The target, a beta-lactamase-inhibitor-like PepSY-like domain-containing protein from unclassified Bacteroidota (possibly a single domain of it): MSFSFLKKDHKSIPEFINLKLFTFFPRAINIEWNKNQNTFEALFYMDEVELIAKLNDKGELIEYKKNIRKNEIPETVRLKTCEHGEIMSAIAIYFGEKEHYEIIIRQKDLVRYLLILDSQGTLLEKRMV

The starting binder, a 117-residue nanobody: QVQLQESGGGLVQAGGSLRLSCAASGSTRGINEVGWYRQAPGKQRELVAVITGFGTNYADSVKGRFTISRDNAKNTVYLQMDSLRPEDTAVYYCNALSGLFEQKSYWGQGTQVTVSS

In silico complex, binder last:
Amino acid sequence: MSFSFLKKDHKSIPEFINLKLFTFFPRAINIEWNKNQNTFEALFYMDEVELIAKLNDKGELIEYKKNIRKNEIPETVRLKTCEHGEIMSAIAIYFGEKEHYEIIIRQKDLVRYLLILDSQGTLLEKRMV
Amino acid sequence: QVQLQESGGGLVQAGGSLRLSCAASGSTRGINEVGWYRQAPGKQRELVAVITGFGTNYADSVKGRFTISRDNAKNTVYLQMDSLRPEDTAVYYCNALSGLFEQKSYWGQGTQVTVSS
């Protein structure tokens, strides 16, 4: 099946940007594009996982995020996160050679927090959301 | 840009049941969590129930009486409220949390539930 589907934004997405996405995510489907000044964000599915990817105007992949299952959270990250509360959702973030995790937790009082951890389980940020 | 519309509130006698609906429209992709909150007069808004891809969770005061569920075909989250008590009287709000775009939440306008003794 072709690139037949530069869906909603045929008018603001250069064709080469769309093609670049497939070099990084060969099985991407249901792609929705947004443009923010000099960057392009694609929301899509691959292998039944929802992802968002950000490309610059040269078609280079700057960052991507994906929803992950609880069993896909690295053990060190999961153990550190569980010290703070019950895990409600998890997103892996990839940028450059770095990998971070955005995790939503709730404590017994049900207050919702966002935690950001690096791949070593170091807590980088905790804030109420 | 998600819009949430609650419905199903009303007046019910203690011991009765209601089913609240939270219908989502607009750009609903990237939503990782939907929850029901309530606010009684003079009190702070509190979480009642939440549903995510990882499961459900409930406030202790409603466990065993309330059930949250999702119908993806209708883009709707429900709160089944059984064995209602006067202390469940509140405005009930739906909240959706976006995960993939930004960690932003969206609120409905609320639906009144009044439980008479």

The site lay mainly on the target's strands. The binder's CDR1 met the acidic target residues E32 and E50 and the basic pair R106 and R112. CDR2 lay against the target stretch from E86 to A90, while CDR3 covered the surface around target I52 and I104.

All structures and binding effects came from computation, and none was measured. Residues are numbered sequentially along each chain, not by an antibody scheme. Each mutation was made in the best design so far, called the template.

## Trial 1: F54W

Binder F54, in CDR2, rested against target R69, K70 and the strand from I87 to A90. The predicted affinity conferred by F54W about equalled that of the template, which was kept. Tryptophan held the same contacts and added a hydrogen bond to the backbone of target I68, but binder T52 lost its packing against target M88. The site seemed to have room for a larger ring, with gain and loss perhaps cancelling.

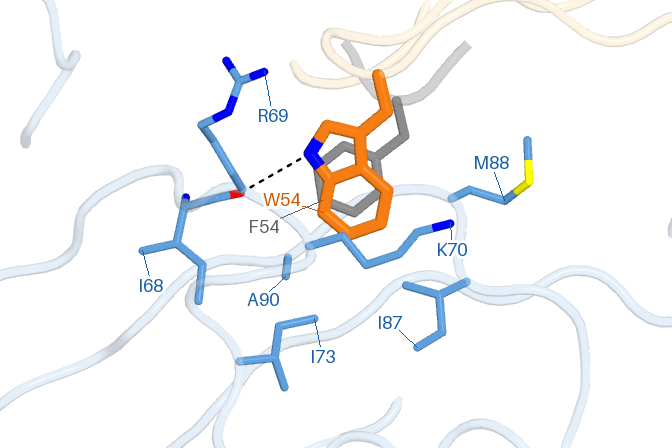
F54W, with the old side chain in gray, the new one in orange and target residues, including I68, R69, K70 and M88, in blue. These views use one predicted model apiece and draw its polar contacts as dashes; only those that persist from model to model count as bonds in the text.

## Trial 2: F54L

F54L replaced the same ring, beside target R69, K70 and I87 to A90, with a smaller, branched side chain. With it in place, the binder was predicted to underperform the template by a wide margin. No reliable bound arrangement emerged, so new contacts could not be read. Leucine may have lacked the broad, flat face that both aromatic residues offered.

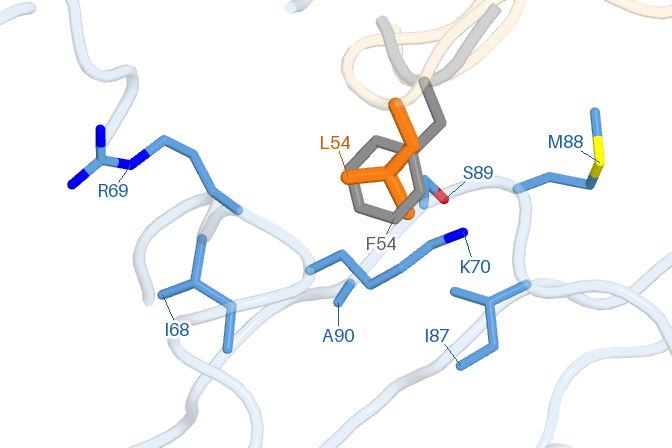
F54L beside target I68 to K70 and I87 to A90.

## Trial 3: E33Y

Binder E33, in CDR1, formed salt bridges with target R106 and R112. Given E33Y, computed binding dropped. The complex was too uncertain to assign contacts to the tyrosine. A likely cause was the removal of a negative charge from beside two arginines, although the ring's bulk may also have mattered.

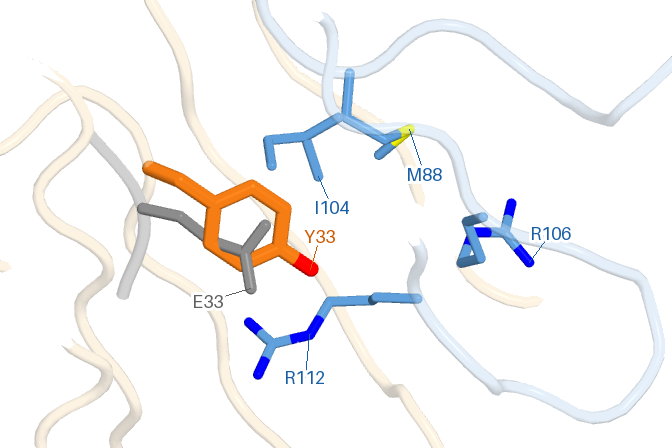
E33Y with target M88, I104, R106 and R112.

## Trial 4: F54M

F54M put a flexible chain where the binder's ring had met target R69, K70 and I87 to A90. In terms of predicted binding, it was a step backward from the template. Methionine kept these neighbours except A90, and binder L100 lost touch with target N67. Its reach may explain why it cost less than leucine, but only the aromatic replacement had matched phenylalanine, suggesting that shape mattered as well as hydrophobicity.

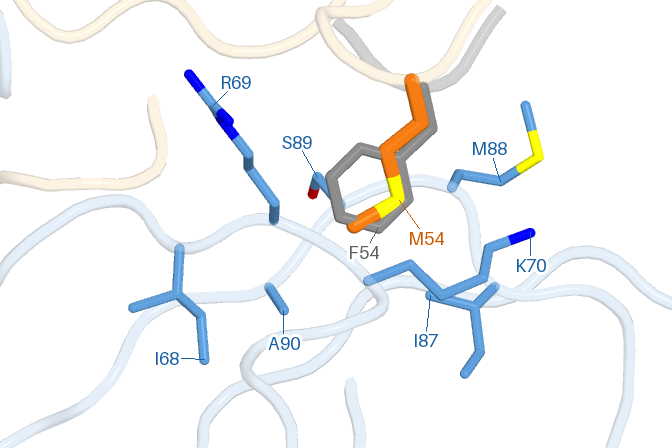
F54M among target R69, K70 and I87 to A90.

## Trial 5: L97E

Binder L97, in CDR3, lay against target I104 and R112. The modelled affinity conferred by L97E trailed far behind that of the template, and the binder could not be placed with confidence. Although glutamate can pair with arginine, here it probably pressed a charge against nonpolar I104, at the cost of shedding water. R112 also already had an acidic partner in binder E33.

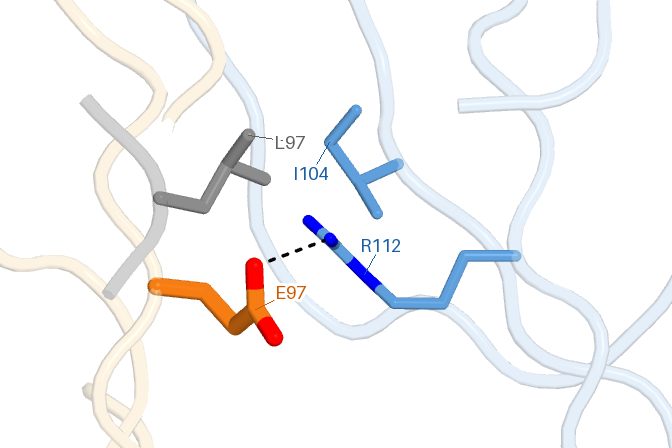
L97E next to target I104 and R112.

## Trial 6: T52M

Binder T52, in CDR2, both touched target M88 and hydrogen-bonded to its backbone. With T52M in place, the binder was expected to fall well short of the template. The prediction gave no dependable geometry. Methionine has no hydroxyl to make that bond, and its length may have been hard to fit so close to the target strand.

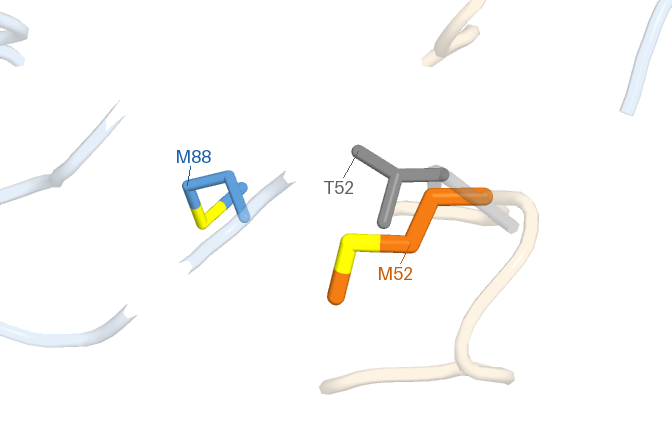
T52M alongside target M88.

## Trial 7: G30R

Binder G30, in CDR1, made a hydrogen bond from its backbone to target E50. Given G30R, predicted binding fell steeply. With no trustworthy complex to inspect, the cause remained uncertain. Glycine may have allowed a close approach or a backbone conformation that arginine could not, however well its charge complemented E50.

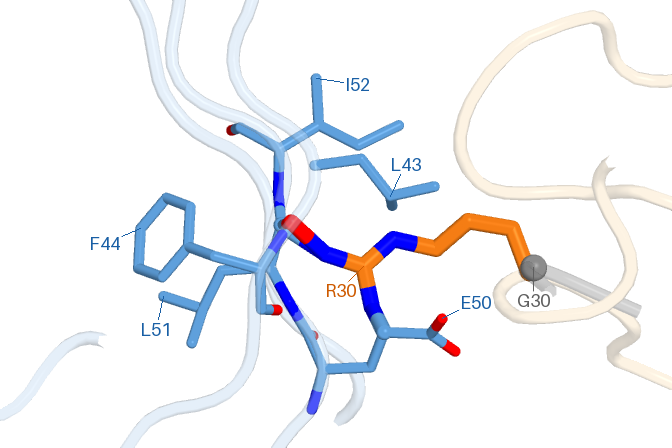
G30R near target L43, F44 and E50 to I52.

## Trial 8: F101S

Binder F101, in CDR3, leaned on target I52. In terms of computed binding, F101S was an improvement over the template, and it was carried forward. Serine only grazed I52, so the contacts did not explain the gain. Possibly the ring had contributed little, and a small polar residue let the loop settle more easily.

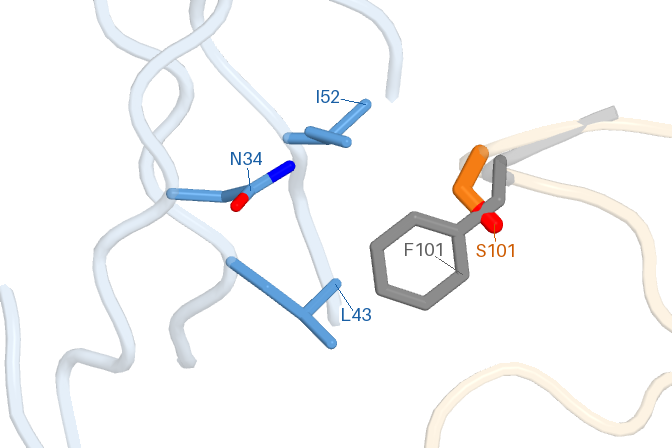
F101S with target N34, L43 and I52.

## Trial 9: E33D

E33D shortened by one carbon the binder side chain that bridged target R106 and R112. The predicted affinity it conferred trailed that of the template. Aspartate made neither salt bridge and merely brushed target M88, S89 and I104. Binder S105 gained a hydrogen bond to R112, while binder R29 and L100 lost contact with target Y45 and N67, respectively. Taken with E33Y, this suggested that the position needed both a negative charge and the length to deliver it.

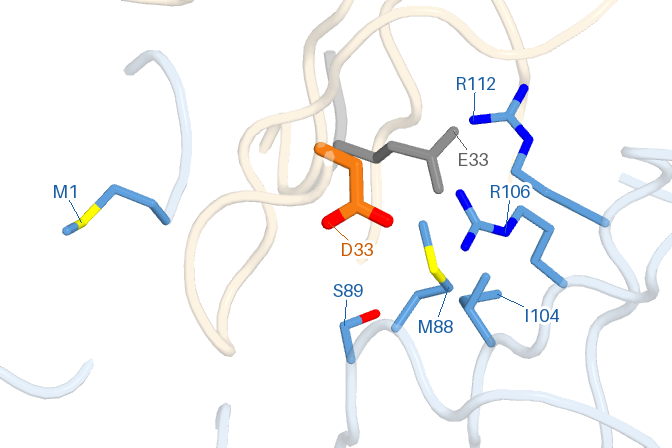
E33D amid target M88, S89, I104, R106 and R112.

## Trial 10: N57K

Binder N57, in CDR2, hydrogen-bonded to target E86. With N57K in place, the binder was predicted to outbind the template, and the mutation joined F101S. Lysine formed a salt bridge with E86 and lay against both that residue and target M88. The gain plausibly drew on both parts of the side chain, a charged tip for the carboxylate and a hydrocarbon stem for the methionine.

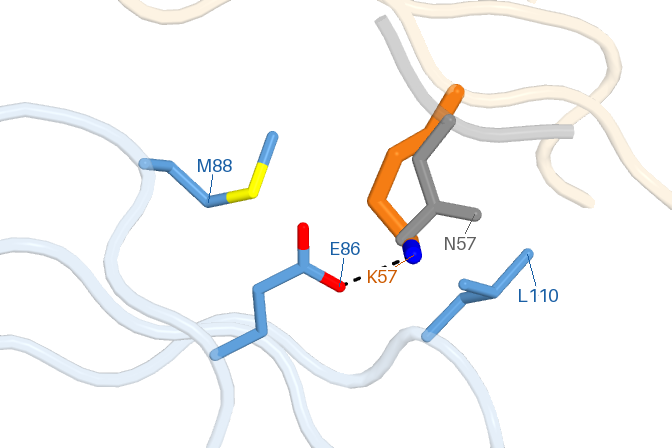
N57K beside target E86, M88 and L110.

## Trial 11: L100N

Binder L100, in CDR3, nestled among target L43, E50 to I52, K65 to N67 and I91. Given L100N, modelled binding dropped sharply. Asparagine retained only glancing contact with I52, K65 and I91. It is close to leucine in size, so the likely fault was its polar amide, poorly suited to a surface rich in aliphatic groups.

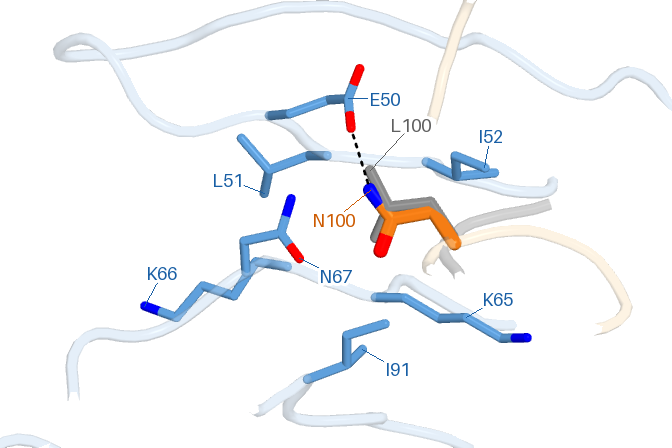
L100N among target E50 to I52, K65 to N67 and I91.

## Trial 12: L100F

L100F exchanged the same binder leucine, surrounded by target I52, K65, I91 and their neighbours, for an aromatic residue. In terms of predicted binding, it improved on the template, and it was retained with F101S and N57K. The ring kept most of leucine's contacts, though not those with target L43 and N67. Binder N32 switched its hydrogen bond from target N67 to S89, and binder Q103 came to rest on target I104. A larger nonpolar group may have filled the site better, although these adjustments could also have contributed.

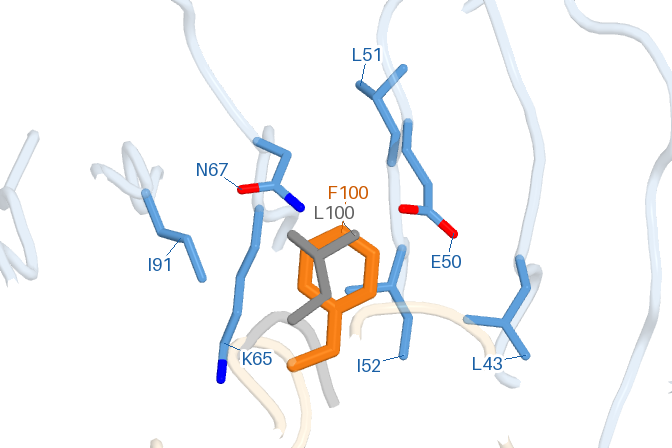
L100F with target L43, E50 to I52, K65, N67 and I91.

## Trial 13: T52V

T52V put a methyl in place of the hydroxyl on binder T52, which touched target M88 and hydrogen-bonded to its backbone. The computed affinity conferred by T52V lay far below that of the template. Valine still touched M88, but the hydrogen bond was gone. Binder N32 also lost its bond to target S89, and binder K57 lost a contact with target L110. Because valine nearly matches threonine in shape, the missing hydroxyl was the simplest explanation for both this result and that of T52M.

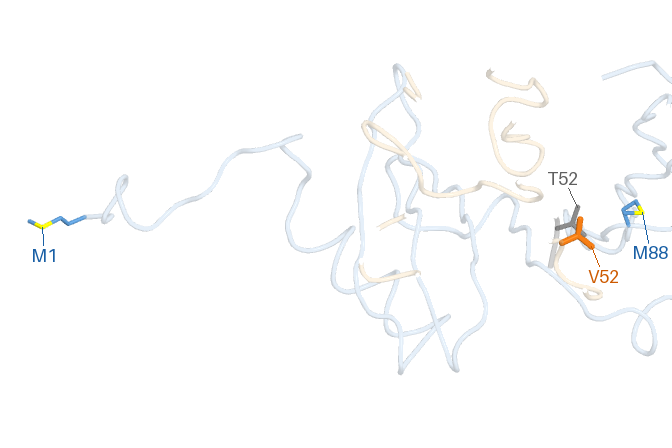
T52V with target M1 and M88.

## Trial 14: S105M

Binder S105, in CDR3, made only faint contact with target R112. With S105M in place, the binder was predicted to underperform the template. Methionine engaged R112 no more closely. Binder R29 lost its salt bridge with target E50, and the hydrogen bond from binder N32 moved back from target S89 to N67. The cost may therefore have been indirect, through a shift in how the binder sat.

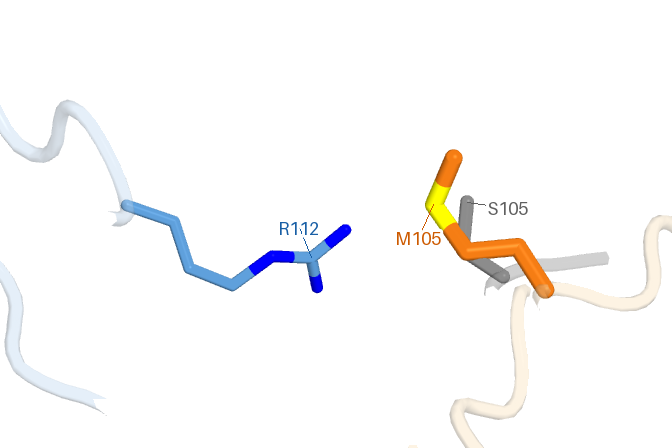
S105M near target R112.

## Trial 15: G30T

G30T added a small, branched side chain where the binder's backbone hydrogen-bonded to target E50. Given this mutation, expected binding fell far below the template's. Threonine only skimmed target L43 and E50, the backbone bond disappeared, and binder N32 lost its bond to target S89. Since side chains as different as arginine and threonine both fared badly, the position probably depended on glycine's small size or conformational freedom.

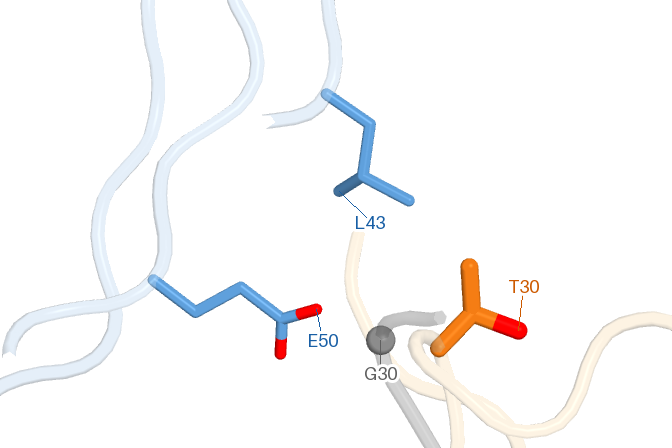
G30T beside target L43 and E50.

## The final design and the target's preferences

The best design combined N57K+L100F+F101S. It was predicted to bind far better than the starting nanobody, and its interface was modelled with confidence.

Its sequence: QVQLQESGGGLVQAGGSLRLSCAASGSTRGINEVGWYRQAPGKQRELVAVITGFGTKYADSVKGRFTISRDNAKNTVYLQMDSLRPEDTAVYYCNALSGFSEQKSYWGQGTQVTVSS

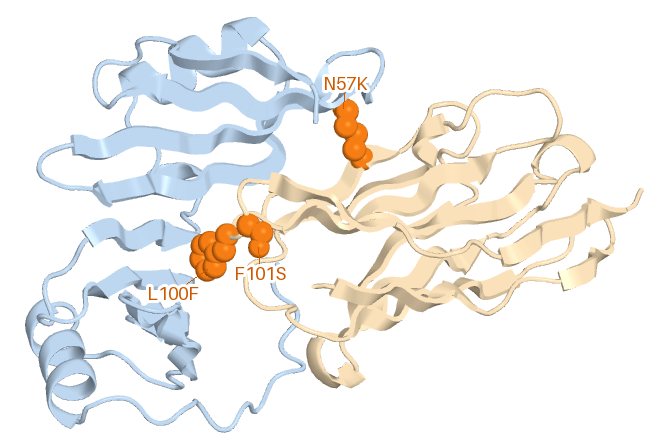
The whole final complex, with the target in pale blue, the binder in pale orange and the side chains that differ from the start as orange spheres.

The predictions favored nonpolar side chains at three binder positions. Position 54 was best served by phenylalanine or tryptophan, against target R69, K70 and I87 to A90. Position 100 preferred phenylalanine, among target I52, K65 and I91, and leucine suited position 97, over target I104.

The favored polar contacts appeared to depend on exact geometry. Binder E33 reached target R106 and R112, binder K57 paired with target E86, the hydroxyl of binder T52 met the backbone of target M88, and binder G30 brought its own backbone to target E50. Binder R29 added salt bridges to target E32 and E50, and framework Y37 and L47 met target R106, but these three were never varied.

The predictions argued against giving the binder a side chain at 30, a shorter or uncharged residue at 33, a residue without the hydroxyl at 52, a nonaromatic one at 54, an acid at 97 or an amide at 100. Extra hydrophobic bulk was not a general advantage: at binder positions 101 and 105, which touched little of the target, they favored serine over the larger alternatives.